The surface our binder covers, on an adhesin from Morganellaceae, is a spread of strands bordered by loops and a short helix. Every structure and binding effect here is a computed estimate that experiments would have to confirm.

The target: MFKYICALSVLLSGYSFSAVNNNDTGLYRDNNYNVLALAGGYNCGVYSLPKNIENIDDYNNVRIGSAVVEITPYSGDNSVMVNVNLDTGVTVTSPRLPVVNKSSTGTIYAVKNEDLFFMYGATESEGIGIFIQDEREGSEKSLRIAGCKYAKE

The starting minibinder: MNKIDIIIAVLLFMLIMMYDFIAEAEKDDGDDDFDVDVDDEDPTLEDLIEEAEELEEAISKGNVNKKKLFKKIIKLLKKVYKYKKKQQ

The two are predicted to dock like this:
Amino acid sequence: MFKYICALSVLLSGYSFSAVNNNDTGLYRDNNYNVLALAGGYNCGVYSLPKNIENIDDYNNVRIGSAVVEITPYSGDNSVMVNVNLDTGVTVTSPRLPVVNKSSTGTIYAVKNEDLFFMYGATESEGIGIFIQDEREGSEKSLRIAGCKYAKE
Amino acid sequence: MNKIDIIIAVLLFMLIMMYDFIAEAEKDDGDDDFDVDVDDEDPTLEDLIEEAEELEEAISKGNVNKKKLFKKIIKLLKKVYKYKKKQQ
């Protein structure tokens, strides 16, 4: 008897209130109290980010556009695909992004190789965020996507 | 992803998600002690991993000044990039 009552209370406090009553960010917590985000669509701002790490502390948080982001989970594992539709008409599609870090403050999915650094994550404080950096030599392209609001169907 | 790239991903994500809080909460341009510490470090990979894990623990506890945490994340991120550059 107590097992059903206790389990229901935990689920209601962890899932129901996050998913139903406060869905502007799309965040929720799993049974291990990790911060995650609902799959589906988000409306976000696009911001510039310096590529050169030496200038990161001079970063200017200037919004340069907007994007529609679609988060799609892969069946059978903890990976996702992220599709970013910029207001310029450009679409950026991630490879499969495995979980890199999972915690009570944030969960991060990422790939980093010679051509691409693509990162998506969810934080309690900021909602979802995306970072995209073209790693090819000579590229100056680096994007931060933030200020995301869950787009209700 | 190798270990160094995972550290970069975690630190950079902490940084880009925290920036709005720092910019909104305080606009202080007189902080010079960041630059000095970066120039004097020659850490091993295990030193960098340990520092990153300590930052994650501090964030999970939630009892750290956000401005100070932001500065520590930048400092460590610069160390990690310097380390990675030396491996080339």
């Amino acid at each position: 008897m107590f097992k059903y009552i206790c389990a229901l209370s935990v689920l209601l406090s962890g899932y129901s209130f996050s998913a139903v009553n406060n869905n502007d960010t799309g965040l929720y917590r799993d049974n291990n109290y990790n911060v995650l985000a609902l799959a589906g669509g988000y409306n976000c701002g696009v911001y510039s980010l310096p590529k050169n790490i030496e200038n990161i502390d001079d970063y200017n948080n200037v919004r340069i556009g907007s994007a529609v982001v679609e988060i799609t989970p892969y069946s059978g594992d903890n990976s996702v695909m992220v599709n970013v539709n910029l207001d310029t008409g450009v679409t950026v599609t991630s490879p499969r992004l495995p979980v890199v870090n999972k915690s009570s403050t944030g969960t991060i999915y990422a790939v980093k190789n010679e051509d691409l650094f693509f990162m998506y994550g969810a934080t309690e404080s900021e909602g979802i965020g995306i970072f995209i950096q073209d790693e090819r030599e000579g590229s100056e392209k680096s994007l931060r996507i933030a200020g995301c609001k869950y787009a209700k169907e | 992803m190798n270990k160094i790239d995972i550290i970069i991903a975690v630190l950079l994500f902490m940084l880009i998600m925290m920036y709005d809080f720092i910019a909104e909460a305080e606009k202080d341009d007189g902080d010079d002690d960041f630059d000095v510490d970066v120039d004097d470090e020659d850490p091993t990979l295990e030193d960098l991993i340990e520092e990153a894990e300590e930052l994650e623990e501090a964030i999970s506890k939630g009892n750290v000044n956000k401005k100070k945490l932001f500065k520590k994340i930048i400092k460590l991120l610069k160390k990690v990039y310097k380390y990675k550059k030396k491996q080339q």

Mutations are always in the binder, and three-letter names denote target residues unless marked as the binder's. Each mutant is built on, and compared with, the baseline: the best design so far.

Q: In the binder's first helix, Ile6 touches target Val100, Ile16 meets Phe131 and Arg144, and Tyr19 meets Tyr59 and Asn61. Is predicted binding preserved, improved or reduced following I6K, I16Y and Y19I?

A: Improved, giving a new baseline with a shifted pose. The lysine keeps Val100, and the isoleucine lies against Tyr59 and Arg144. The tyrosine reaches Leu49, Pro50, Met119 and Phe131 and hydrogen-bonds to Gln133. Its ring may fill this hydrophobic patch better, though all three mutations arrive together.

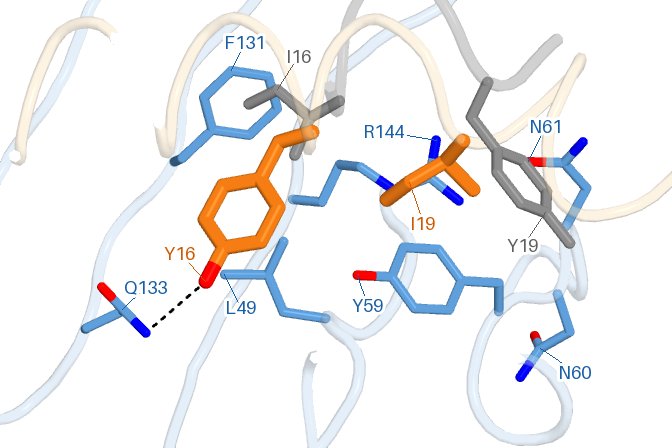
I16Y and Y19I near Leu49, Tyr59, Phe131 and Arg144, with old side chains gray, new ones orange and target residues blue. Here and below, any dashes link polar atoms that lie close in one sampled model; the description keeps to bonds found in a majority of the models.

Q: Binder Tyr16 now spans that patch, binder Ile22 touches Ile56 and Tyr59, and binder Phe34 has no steady contact. Do Y16L, I22V and F34V leave predicted binding better or worse?

A: Worse. Leucine meets Phe131 and Arg144 but gives up Leu49, Pro50, Met119 and Gln133, while neither valine holds a contact. Shorter side chains probably leave the surface less well covered.

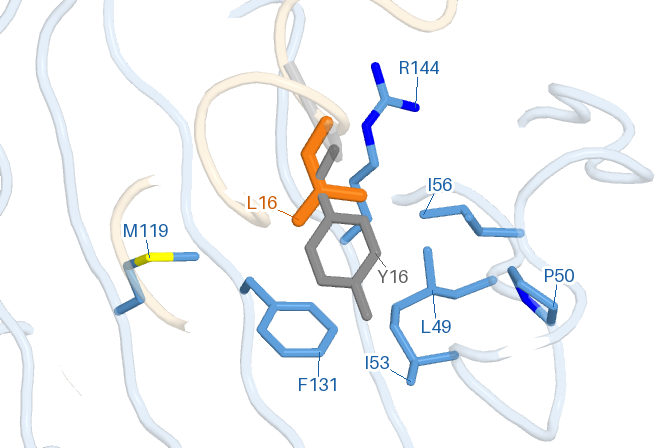
Y16L near Leu49, Pro50, Met119 and Phe131.

Q: Binder Met14, in the first helix, has no steady target contact. After M14L, is the binder predicted to bind more or less avidly?

A: More avidly, it seems, so we keep it. Leucine makes no steady contact either, but binder Asp20 gains a salt bridge to Arg144, and binder Glu56 a hydrogen bond to Thr105. The effect is presumably indirect, perhaps through helix packing.

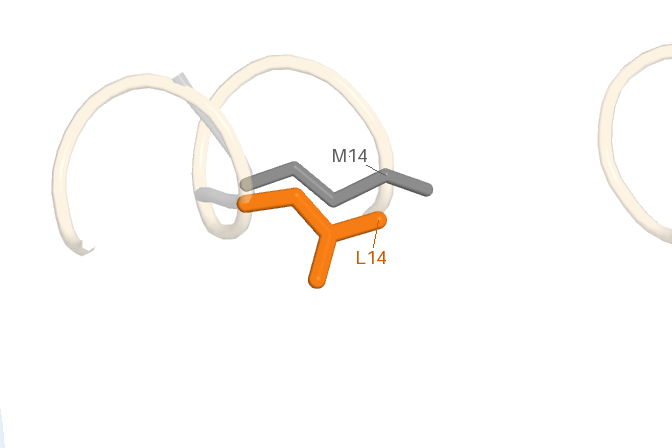
M14L, with no target residue close enough to draw.

Q: Binder Tyr16 covers its patch, binder Glu24 grazes Asn61, and binder Glu56, in the second helix, hydrogen-bonds to Asn101, Ser103 and Thr105. If Y16F, E24A and E56Q were the only differences, would predicted binding stay the same?

A: No, it would decrease. Phenylalanine trades Met119 for Ile53, alanine loses contact, and glutamine only brushes Asn101 and Ser103. The salt bridge to Arg144 also goes, so lost polar contacts may be the cost.

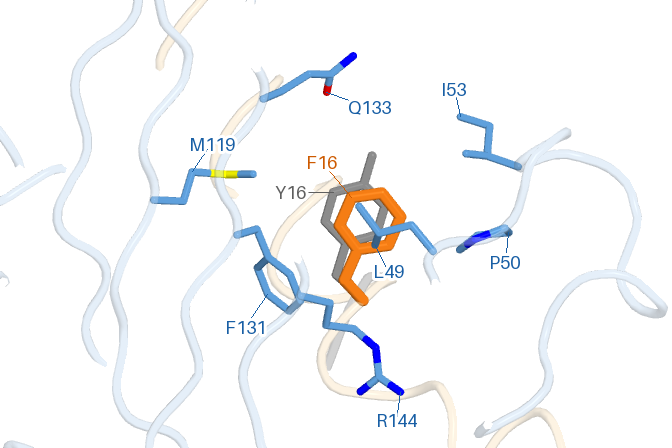
Y16F near Leu49, Pro50, Ile53 and Phe131.

Q: Binder Met1 rests on Val100, Ala110, Val111 and Lys112, with binder Tyr16 and Glu24 placed as before. What do M1W, Y16F and E24I do to predicted affinity?

A: They lower it sharply. Tryptophan keeps the same partners, phenylalanine again swaps Met119 for Ile53, and isoleucine finds no steady partner. The pose shifts, and nearby helix residues lose Lys112 and Phe117, possibly displaced by the bulky tryptophan.

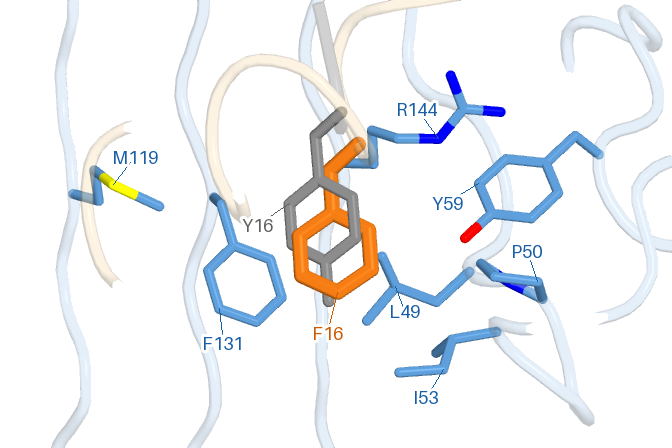
Y16F near Pro50, Ile53, Met119 and Arg144.

Q: Binder Val10 touches Asn101 and Ile108, binder Glu56 retains its hydrogen bonds, and binder Phe70, in the third helix, touches Tyr59. Following V10T, E56Q and F70Y, is predicted binding preserved, improved or reduced?

A: Improved, and all three join the baseline. Threonine keeps valine's partners, and glutamine bonds to Asn101. Tyrosine packs against Ile56 and hydrogen-bonds to the Ile53 backbone, plausibly anchoring the third helix, where binder Lys67 now pairs with Asp57. Having appeared in a loss and a gain, E56Q cannot be judged alone.

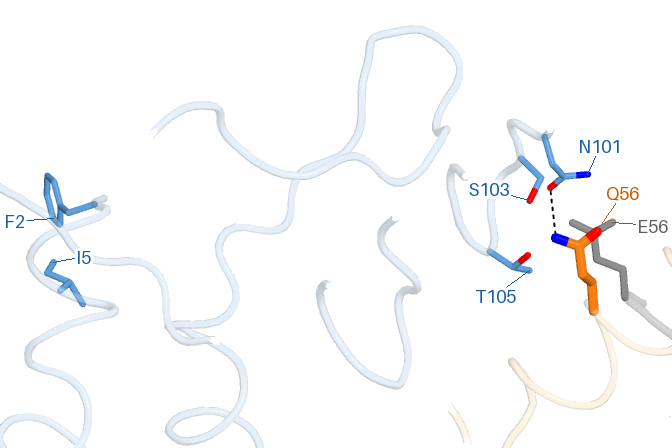
E56Q near Asn101, Ser103 and Thr105.

Q: Binder Thr44 sits in a loop without steady target contact. Does T44S leave predicted binding better or worse?

A: Neither; it looks about equal, and the baseline stands. Serine also stays clear of the target, so the missing methyl probably matters little.

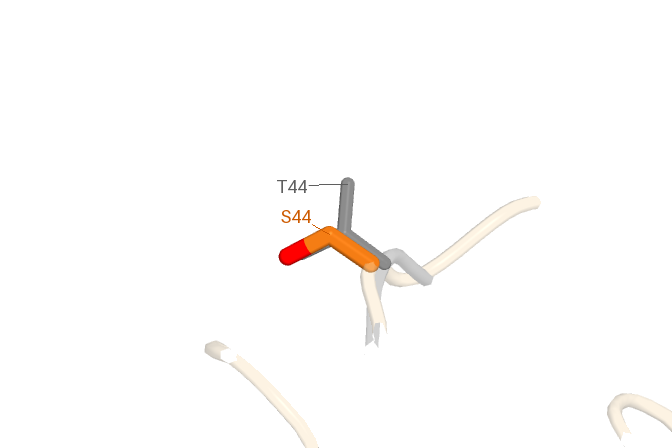
T44S, with no target residue within drawing range.

Q: Binder Ile19 touches Pro50, Tyr59 and Arg144, binder Ile59 skims Ser125 and Glu126, and binder Tyr70 holds Ile53 and Ile56. After I19Q, I59Y and Y70V, is modelled binding more or less avid?

A: Far less avid, with no reliable pose to inspect. Making position 19 polar while removing the ring and hydroxyl at 70 may weaken neighbouring anchors.

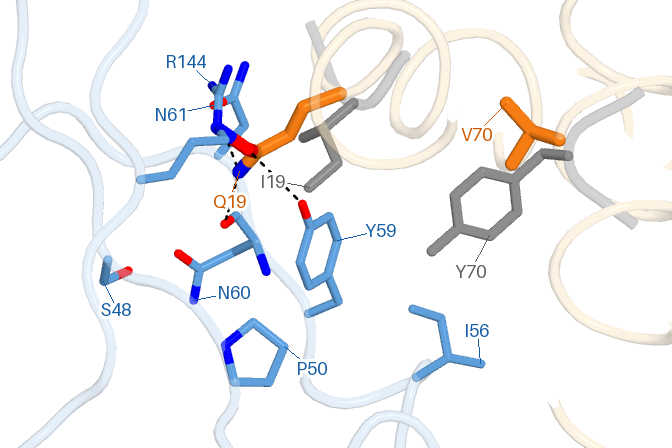
I19Q and Y70V near Pro50, Ile56, Tyr59 and Arg144.

Q: Binder Leu15, in the first helix, lies against Ile53. With L15R as the only difference, would predicted binding remain the same?

A: No, it would fall steeply, and the model cannot place the binder convincingly. This mutation acts alone; a long, charged side chain probably fits poorly against hydrophobic Ile53.

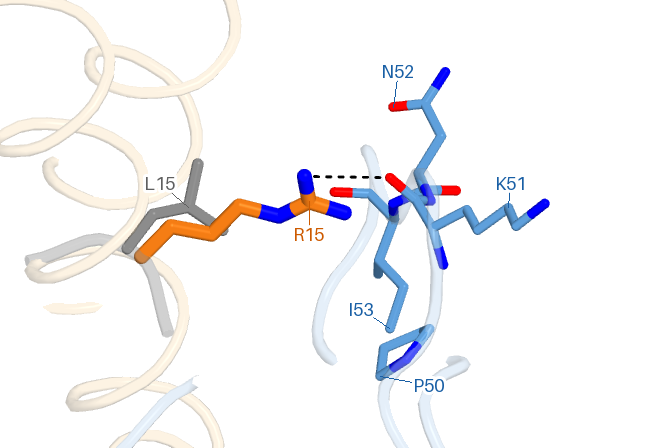
L15R near Pro50, Lys51, Asn52 and Ile53.

Q: Binder Phe13 covers Ile108, Met119, Tyr120, Gly121, Gly129 and Phe131. Binder Met17 lies along Glu126, Ile128, Gly129 and Phe131, and binder Lys66 pairs with Glu126. What do F13H, M17K and K66E do to computed affinity?

A: They lower it greatly, leaving the pose uncertain. Likely liabilities are polar groups on the hydrophobic strands and a new negative charge facing Glu126.

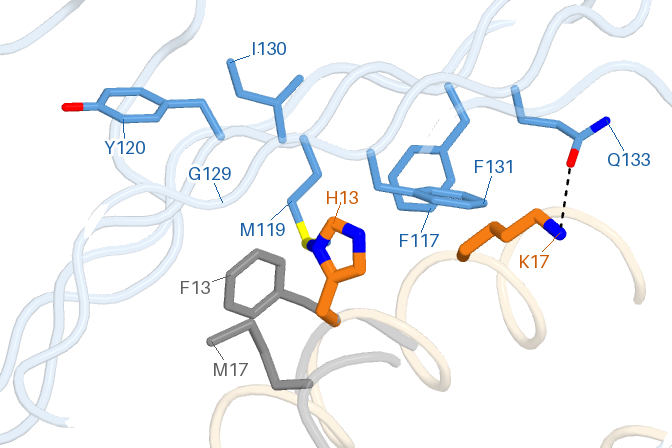
F13H and M17K near Met119, Tyr120, Gly129 and Phe131.

Q: Binder Ala9 touches Phe117, binder Phe21 touches Glu126, and binder Leu77 grazes Ile53. Is predicted binding preserved, improved or reduced by A9L, F21W and L77Y?

A: Reduced. Leucine meets Val100 and Met119 instead, tryptophan only skims Glu126, and tyrosine packs against Ile53. The pose shifts away from Ala110, Val111 and Asn101, suggesting that the added bulk is awkward to accommodate.

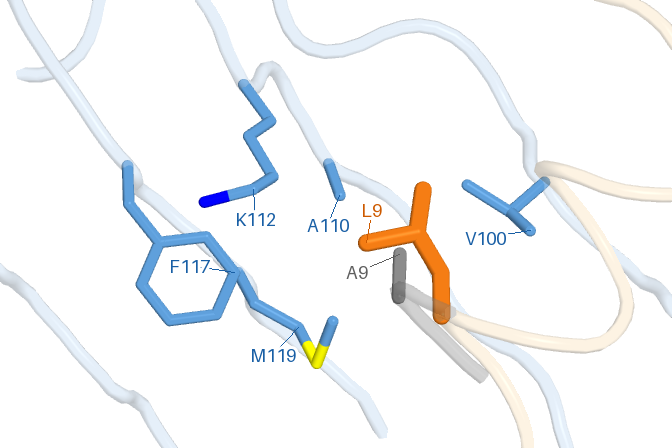
A9L near Val100, Phe117 and Met119.

Q: Binder Thr10 touches Asn101 and Ile108, binder Met17 stretches from Glu126 to Phe131, and binder Pro43, in a loop, has no steady contact. Do T10S, M17A and P43D make predicted binding better or worse?

A: Much worse. Serine barely reaches its neighbours, alanine keeps only Glu126, and aspartate stays off the target. Contacts to Asp57 and the Ile53 backbone also go. Trimming the interface side chains probably leaves gaps.

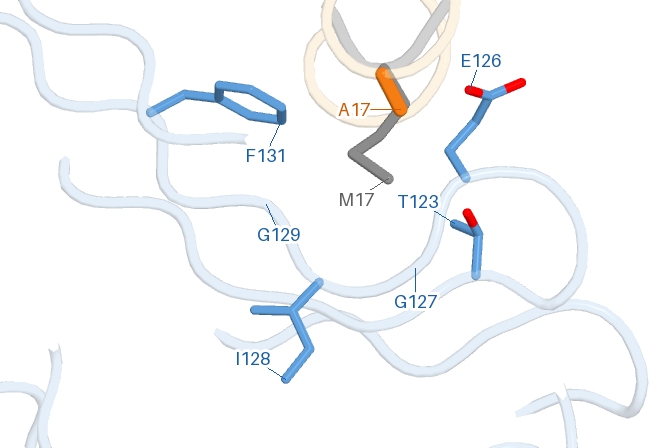
M17A near Glu126, Ile128, Gly129 and Phe131.

Q: Binder Phe13 lies on the strands, binder Lys66 pairs with Glu126, and binder Tyr70 holds Ile53 and Ile56. After F13W, K66H and Y70R, should we expect more or less avid binding?

A: Much less avid, it seems, and no trustworthy complex emerges. Tryptophan may be too large, histidine may forfeit the salt bridge, and arginine may suit the isoleucines poorly; we cannot separate these effects.

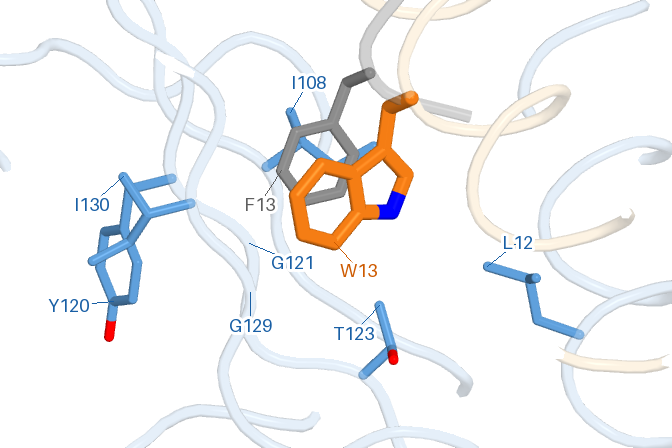
F13W near Ile108, Tyr120, Gly121 and Gly129.

Q: Binder Lys6 touches Val100, binder Met17 reaches Ile128 and Phe131, and binder Ile19 meets Pro50, Tyr59 and Arg144. If only K6E, M17V and I19N differed, would predicted binding remain the same?

A: No, it would drop heavily, with the binder's placement unresolved. Valine is shorter and less suited to a helix, and asparagine is polar, so hydrophobic packing plausibly suffers. The charge reversal could also contribute.

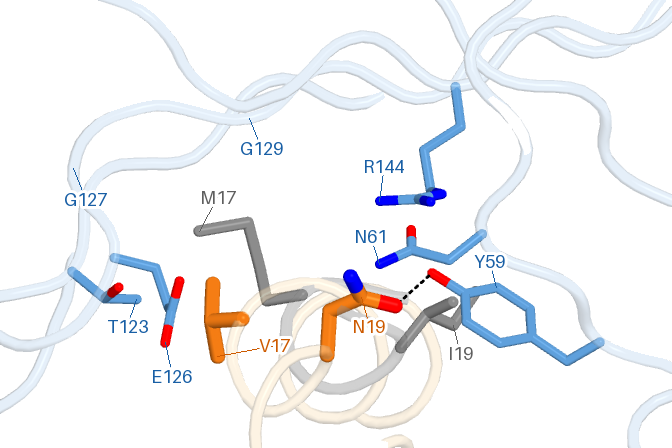
M17V and I19N near Tyr59, Glu126, Gly129 and Arg144.

Q: Binder Phe21 touches Glu126, while binder Ala23 and Glu57 have no steady contacts. What do F21S, A23L and E57K do to predicted affinity?

A: They raise it, and this becomes the baseline. Serine grazes Glu126 and lysine makes no steady contact, but leucine reaches Ile56 and Asn61. Binder Tyr70 also gains a bond to the Glu54 backbone. Extra packing around the target's short helix is a plausible, untested explanation.

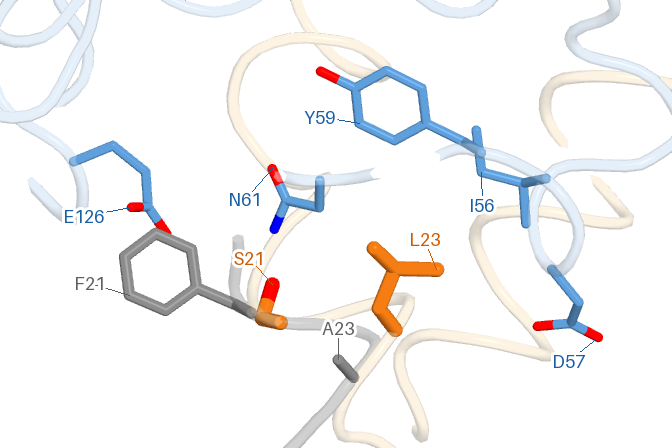
A23L and F21S near Ile56, Asn61 and Glu126.

Q: Binder Met1 touches Ala110 and Val111, binder Phe13 covers the strands, and binder Tyr70 bonds to the backbone of Ile53, Glu54 and Ile56. Following M1F, F13Q and Y70D, is predicted binding preserved, improved or reduced?

A: Greatly reduced, without a dependable pose. Replacing two interface rings with smaller, polar groups probably removes too much packing.

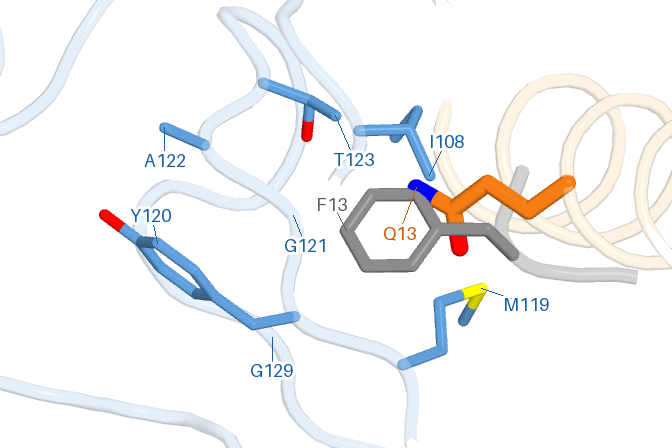
F13Q near Ile108, Met119, Tyr120 and Gly121.

The best design overall is the baseline completed by F21S, A23L and E57K. It also carries I6K, V10T, M14L, I16Y, Y19I, E56Q and F70Y, and is predicted to bind far better than the start, with a confidently modelled interface.

Its sequence: MNKIDKIIATLLFLLYMMIDSILEAEKDDGDDDFDVDVDDEDPTLEDLIEEAEELQKAISKGNVNKKKLYKKIIKLLKKVYKYKKKQQ

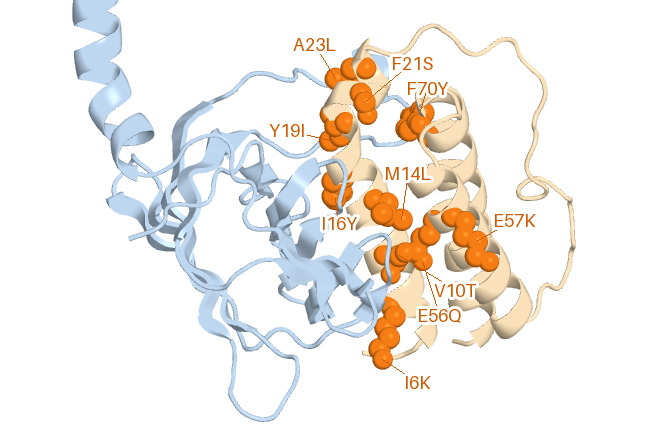
The final complex, with the target pale blue, the binder pale orange and side chains that differ from the start as orange spheres.

For this target, the predictions favor a binder helix with a hydrophobic face: Phe13 and Met17 on the strands around Met119 and Phe131, Leu15 against Ile53, Tyr16 reaching Leu49 and Pro50, Ile19 beside Tyr59, and Leu23 against Ile56. Around it, they favor binder Tyr70 bonding to the backbone near Ile53, and charge pairs from binder Asp20 to Arg144 and binder Lys67 to Asp57.

They disfavor arginine at binder position 15 most directly. Less certainly, since these mutations came in groups, they argue against polar or shortened side chains at 13, 17 and 19, extra bulk at 1, 9 and 13, and giving up tyrosine at 16 or 70.